# Side-chain replacements in a minibinder against a plant cyclin domain protein

Target, a cyclin C-terminal domain-containing protein from Mesangiospermae: MESRVLNFLGFHLSVPTEISPIKAANVSTPKAPVLELKFLACYLAELTLLDYGFLRFLPSLIAASAVFLATWTLDQSGHPWNPTLEYYTSYKASDLKAGVFALHDLQMNTNGCVLNAVRDKYRQDKFKSVADLSSPKPVETLF

Starting design, a 94-residue minibinder: SLLFLRRILMIMMIIVIIIEQYDVAGDREDVKDLLEDVKEELKEIEEDEDDDGEDESEEEKKIRKKIKKEMKKLIKRLEKLIEKLDKKEAKKNS

A model of the two together, with the target as the first chain:
Amino acid sequence: MESRVLNFLGFHLSVPTEISPIKAANVSTPKAPVLELKFLACYLAELTLLDYGFLRFLPSLIAASAVFLATWTLDQSGHPWNPTLEYYTSYKASDLKAGVFALHDLQMNTNGCVLNAVRDKYRQDKFKSVADLSSPKPVETLF
Amino acid sequence: SLLFLRRILMIMMIIVIIIEQYDVAGDREDVKDLLEDVKEELKEIEEDEDDDGEDESEEEKKIRKKIKKEMKKLIKRLEKLIEKLDKKEAKKNS
């Protein structure tokens, strides 16, 4: 019943209580510290709250796209998306392409003064200064 | 507000996605740092609830309640992961 209320807001919020069998077998571990990855993904997601054009995307798609881009930004040596994440989110990498490129464009292009507050927050040492990072453009073969 | 809830939901989903990646090979200190960060997120939600409780719709209250419940589950998962990593380290050293 509560999942149906959350679905009205366009997201699936349930911390998995059912461990994916794929998770136990082979999960690609990000090479960056976990907090840097978390802060960068959260920074990207918070930028979208100030951009009306991102209302076309579900919060779950924005969250998945933010993790995708953040993982790519911190480590271009591997693929940022894997079968465990596909199972959990129900998003294939191809499903995230539009969101990831929209996030990358948002990160690279300041669209006015309102983004400065989010950027100033995430430039602080407390958030590992992740707003200072520049993401290489994701390569098409990731999708 | 709806923007606050949208922010929290995206942050929550991001944390869960990241944890799904780290469960197998996590650095114990990274997991502890993430645990403390999630506890801070829960604290912020509870402090905001005190400020916004009179202005929220019944649907927003249900969503906030669900988010808090899921954050508490996430904390328990991270604590269990730390316990698992501690036992693994103790066996290697003995």

The site was a largely helical, hydrophobic surface with charged borders. The binder's first helix placed Met10, Ile14 and Ile17 against target residues including Ala45, Leu49, Ala63 and Val67, while its Arg7 paired with target Glu46. From the second helix, Asp37 and Glu41 formed salt bridges with target Lys38, and the third helix ran past target Leu13 and Val15.

All structures, and all gains, losses and neutral effects described here, were computational estimates rather than measurements. Each step was made on the running best and compared with it. Residues belong to the binder unless assigned to the target.

1. The prediction for Leu34→Phe + Glu59→Ser was probably no real difference in affinity. The binder shifted, and position 34 in the second helix exchanged target Val34 for target Phe8, another hydrophobic partner. In the third helix, Ser59 gave up a marginal contact with target Val5. The starting design remained the running best.

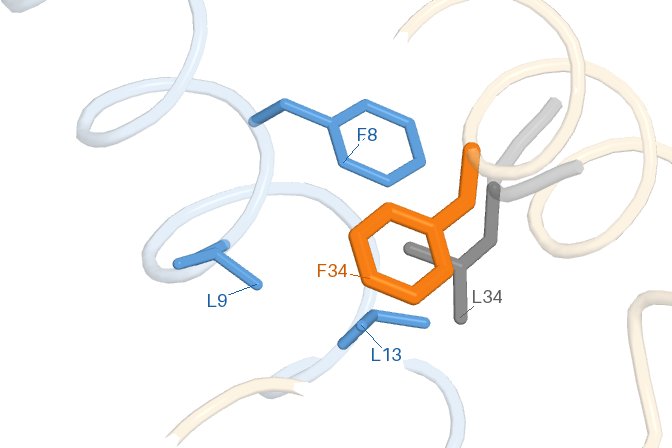
Leu34→Phe near target Phe8, Leu9 and Leu13, with the old binder overlaid on the new pose (old side chain gray, new orange, target residues blue). Each close-up shows one of several predicted models, with close polar atoms joined by dashes; the discussion ignores those that don't recur across predictions.

2. Once Ile11→Leu + Glu59→Arg was made, the predicted interaction was undermined. Leu11 still met target Cys42, whereas Arg59 had no stable partner, and the salt bridge from Glu41 to target Lys38 disappeared. The small local changes did not clearly explain the loss, and the pair was dropped.

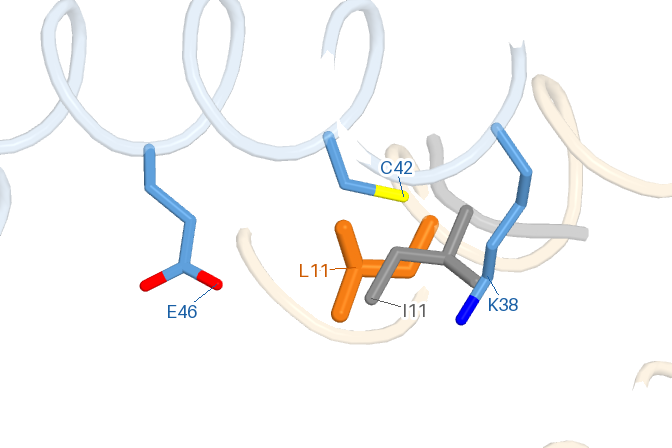
Ile11→Leu beside target Lys38, Cys42 and Glu46.

3. After Gln21→Val + Glu70→Phe, the binder was expected to bind as before. Val21 kept target Leu85 and traded target Pro30 for Thr84. Phe70 stayed against target Leu13 but could not make glutamate's hydrogen bond to the backbone of target Val15. The Glu41 salt bridge was also lost, suggesting that neither polar link was indispensable. Neither replacement was kept.

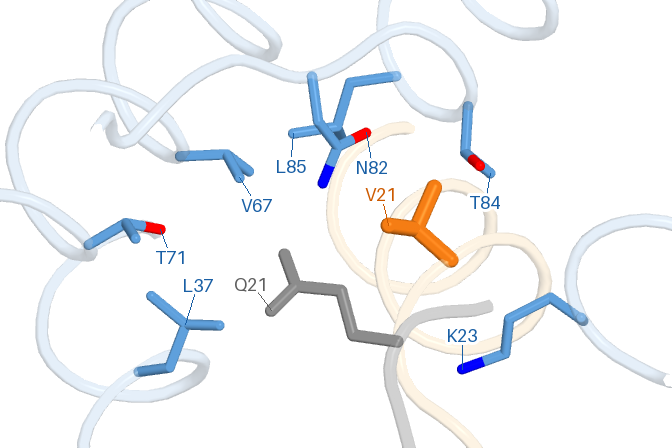
Gln21→Val among target Thr71, Thr84 and Leu85.

4. The computed outcome of Ile14→Val + Glu70→Leu was a complex of about equal stability. Valine, smaller than isoleucine but likewise β-branched, still reached target Ala41, Cys42, Ala63 and Val67, which may explain the tolerance. Leu70 lost the backbone hydrogen bond and lay against target Leu9 and Leu13. The running best stood.

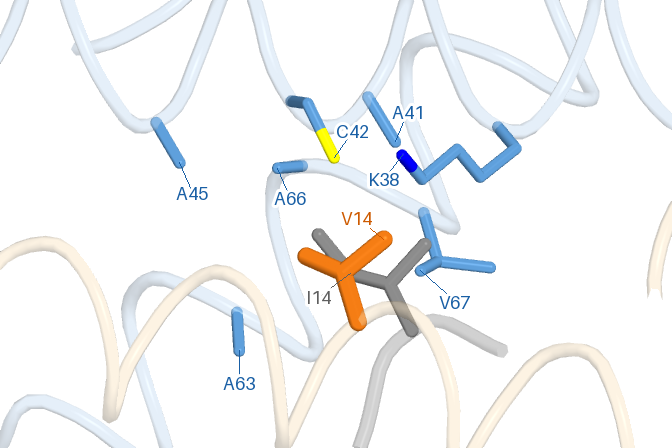
Ile14→Val with target Ala41, Cys42, Ala63 and Val67.

5. For Ala25→Ile + Leu74→Phe, the estimate was probably no real change in affinity. Loop residue Ala25 had rested on target Thr29, and Leu74 on target Val15, but neither larger side chain found a lasting partner as the binder moved. New contacts, from Ile8 to target Val5 and Ile11 to target Leu9, may have compensated. The pair was not carried forward.

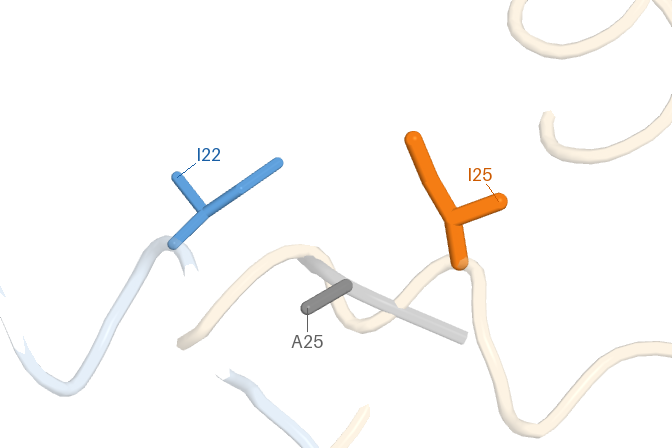
Ala25→Ile near target Ile22, with the old binder superposed on the new pose.

6. Once Arg6→Ser + Asp30→Trp was introduced, the modelled interaction was severely weakened. Arg6 had lain along target Leu49 and Pro59 and hydrogen-bonded to the backbone of target Phe57, whereas the short serine only grazed that proline. Position 30 left target Val34 and brushed target Pro16 as the binder docked differently. Lost reach or added bulk could have been responsible, and both replacements were discarded.

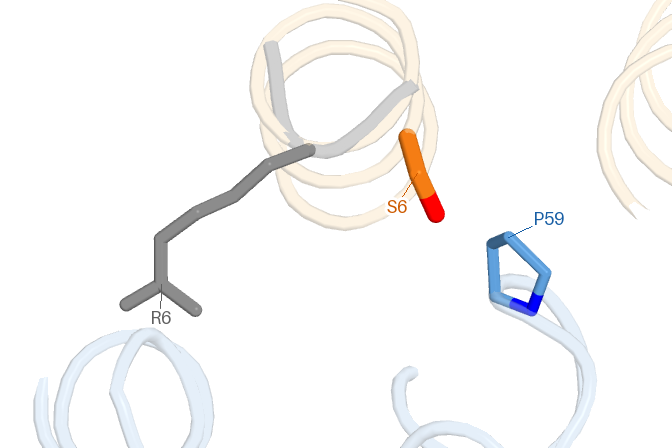
Arg6→Ser near target Pro59, with the old binder overlaid on the new pose.

7. After Ile14→Asp + Ile15→Lys, the binder was predicted to bind far more loosely. It adopted another arrangement, in which Asp14 abandoned the hydrophobic patch to pair with target Lys38. That lysine had been the partner of Ile15, and Lys15 found none. The cost of burying a charge at position 14 was a plausible cause, although not isolated. The pair was rejected.

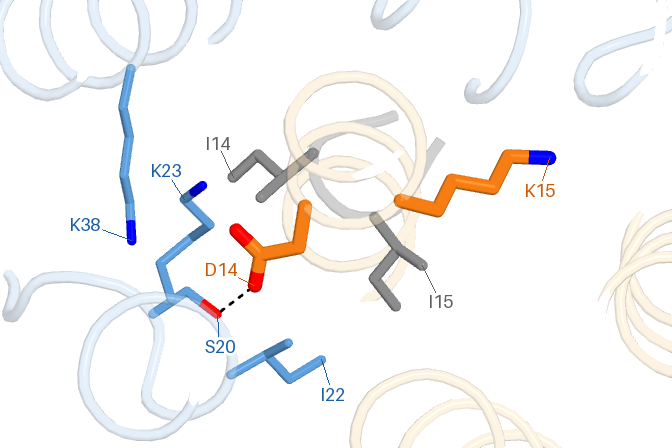
Ile14→Asp + Ile15→Lys with target Ile22, Lys23 and Lys38, the old binder superposed on the new pose.

8. The modelled outcome of Leu3→Met + Ile15→Leu was essentially unchanged stability. With the binder somewhat displaced, Met3 engaged target Leu55, where Leu3 had only skimmed target Leu49. Leu15 stayed against target Lys38, whose hydrocarbon stem presumably suited either isomer. The starting design was retained.

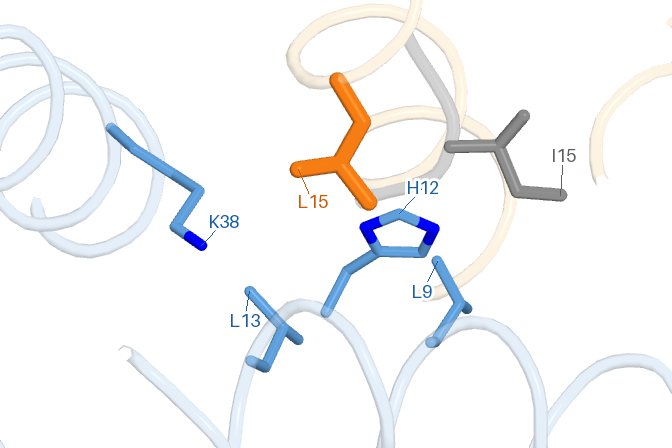
Ile15→Leu near target Leu13 and Lys38, with the old binder overlaid on the new pose.

9. The prediction for Ile11→Val + Glu59→Asp was probably similar affinity. The binder slid, position 11 moved from target Cys42 to Leu13, and Asp59 made no persistent contact. As with serine in step 1, losing the light touch of Glu59 on target Val5 appeared to cost little. Neither replacement was adopted.

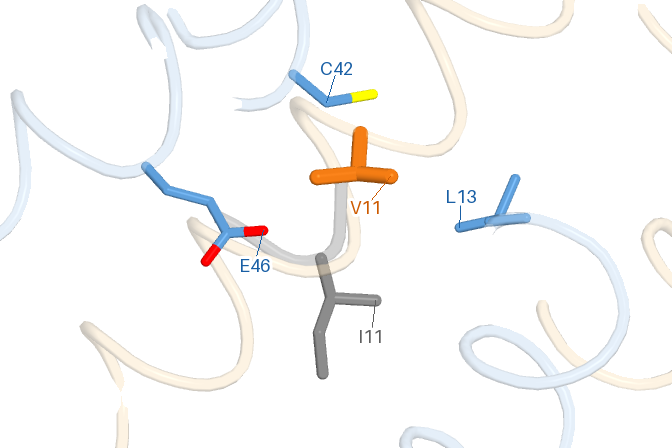
Ile11→Val with target Leu13, Cys42 and Glu46, the old binder superposed on the new pose.

10. Once Leu2→Pro + Met10→Phe was made, the computed interaction was greatly undermined. Position 2 had no regular partner before or after. Phe10 retained target Ala45, Leu49, Pro59 and Ile62, but the binder shifted and Ile15 lost target Lys38. A rigid ring may have fitted less well than flexible methionine, or proline may have disturbed the start of the helix. Both were dropped.

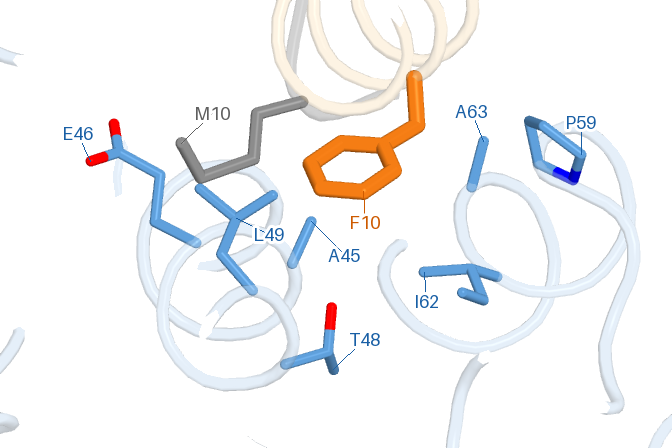
Met10→Phe among target Ala45, Leu49, Pro59 and Ile62, with the old binder overlaid on the new pose.

11. After Ile14→Leu + Glu70→Ala, the binder was expected to bind more loosely. Leu14 kept target Ala41 and Cys42 but lost target Ala63 and Val67, both of which valine had preserved, so branching may have mattered more than size. Ala70 could also have contributed, since it lacked the backbone hydrogen bond and scarcely reached target Leu9 and Leu13. The running best was unchanged.

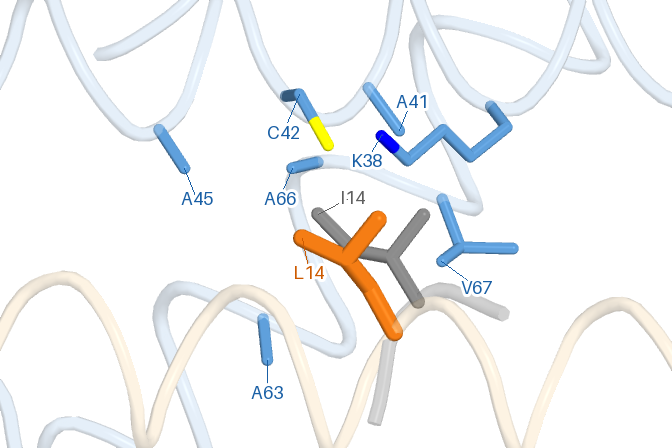
Ile14→Leu with target Ala41, Cys42, Ala63 and Val67.

12. The predicted outcome of Ile15→Val + Asp37→Pro was a complex about as stable as before. Val15 only brushed target Leu13 and Lys38. Pro37, an unfavorable residue within a helix, gave up target Leu35 and the salt bridge to target Lys38. The repositioned binder brought Phe4 against target Glu2 and Leu6, possibly offsetting these losses. The pair was not kept.

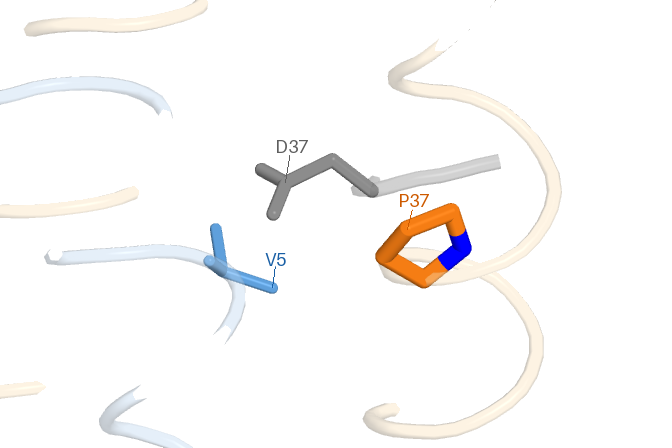
Asp37→Pro near target Val5, with the old binder superposed on the new pose.

13. For Ile15→Trp + Asp33→Leu, the estimate was a probable loss in affinity. The two positions kept their partners, target Lys38 and Leu35 respectively. However, that lysine lost its packing with Asp37 and its salt bridge with Glu41. The bulky indole may have crowded it, though an effect of Leu33 could not be excluded. Both replacements were set aside.

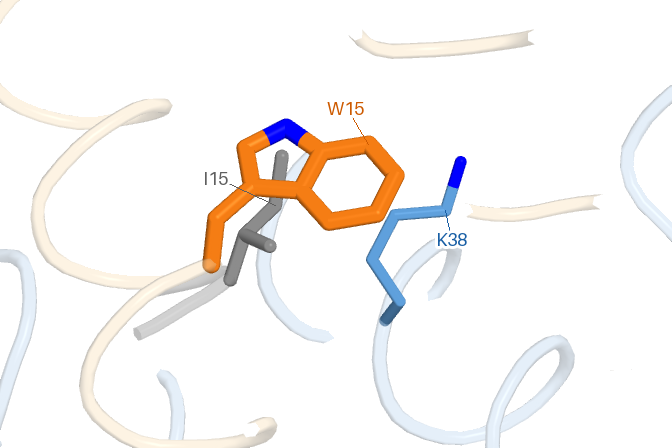
Ile15→Trp beside target Lys38.

14. Once Ile17→Leu + Asp37→Glu was in place, the modelled interaction was preserved as in the running best. Leu17 retained target Ala64, Val67, Leu85 and Thr89 and added target Tyr88. Glu37 maintained the salt bridge to target Lys38 while leaning on target Phe39 instead of Leu35. Conserved chemistry probably accounted for the tolerance, and the starting design stayed.

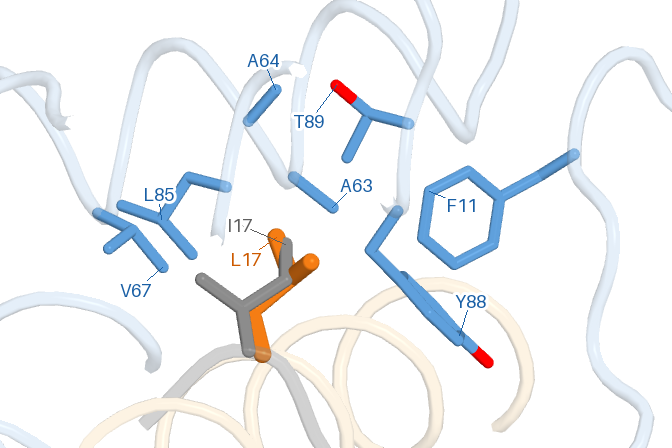
Ile17→Leu among target Ala64, Val67, Leu85, Tyr88 and Thr89.

15. After Asp23→Lys + Asp30→Glu, the binder was predicted to bind more tightly. Asp23 had no consistent partner, whereas Lys23, at the end of the first helix, lightly touched target Val27 and Thr84. Glu30 remained against target Val34 and added a hydrogen bond to its backbone, plausibly through the reach of its extra methylene. The two contributions were not separated, and this design became the running best.

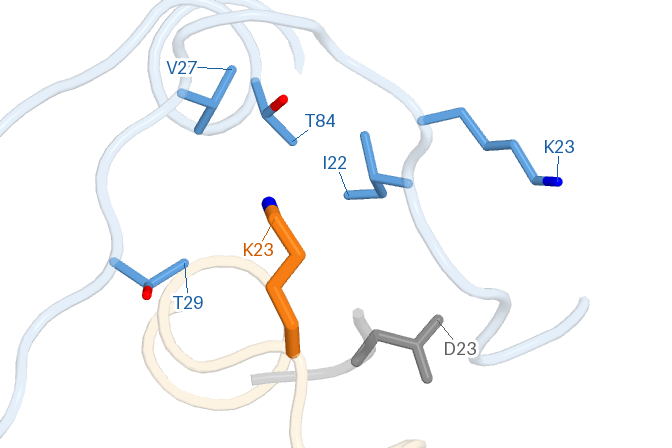
Asp23→Lys near target Lys23, Val27 and Thr84.

16. The computed outcome of Val16→Ala + Glu70→Arg was a more stable complex. Ala16 settled against target Tyr88, where valine had made no lasting contact, and Arg70 lay on target Leu13 as glutamate had. Leu2 and Leu5 gained target Phe8 and Leu9, respectively, and Arg6 hydrogen-bonded to the backbone of target Phe8, although Met13 lost target Ala63. The smaller alanine may have allowed a closer approach, but the charge reversal could also have mattered. Both were carried forward.

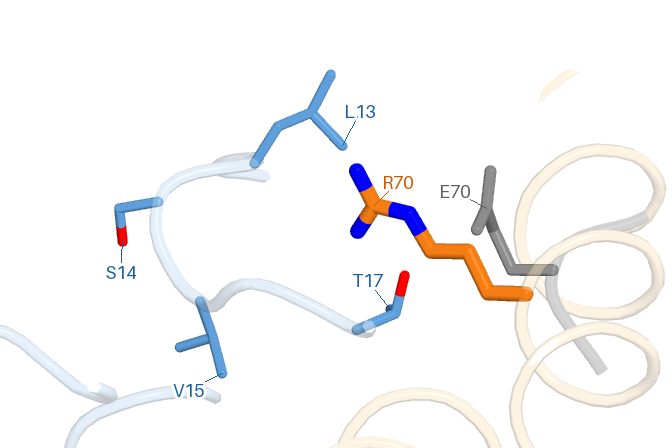
Glu70→Arg beside target Leu13, Ser14, Val15 and Thr17.

The overall best design carried Val16→Ala + Asp23→Lys + Asp30→Glu + Glu70→Arg and was predicted to bind far better than the starting design.

Final design: SLLFLRRILMIMMIIAIIIEQYKVAGDREEVKDLLEDVKEELKEIEEDEDDDGEDESEEEKKIRKKIKKRMKKLIKRLEKLIEKLDKKEAKKNS

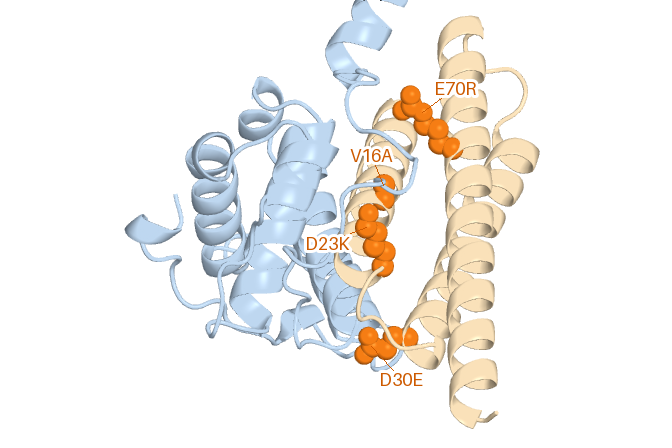
The final complex, with the target pale blue, the binder pale orange and the side chains that differ from the start as orange spheres.

The predictions favored a first helix with an aliphatic face bordered by long polar side chains. Its center comprised flexible Met10 against target Ala45, Leu49, Pro59 and Ile62, a β-branched isoleucine or valine at 14 reaching target Ala63 and Val67, and isoleucine or leucine at 17. A medium-sized aliphatic residue suited position 15, beside target Lys38. The best design also paired Asp37 and Glu41 with that lysine, although each bridge was lost in some variant without a predicted penalty.

At the borders, the favored design kept Arg6 bonded to the target backbone and Arg7 paired with target Glu46. Its predicted gains came in pairs: Lys23 with Glu30, and small Ala16 with long Arg70. In the final model, Lys23 lay against target Ile19 and hydrogen-bonded to the backbone of target Ser20, while Glu30 still touched target Val34 without its earlier hydrogen bond.

The predictions most strongly disfavored designs with charges at 14 and 15, Ser6 with Trp30, or Pro2 with Phe10. Smaller predicted losses accompanied Leu11 with Arg59, Leu14 with Ala70, and Trp15 with Leu33. These cautions applied to pairs, since no replacement was tested alone. Overall, the models favored preserving the shape of the hydrophobic center and adjusting side-chain length and charge around it.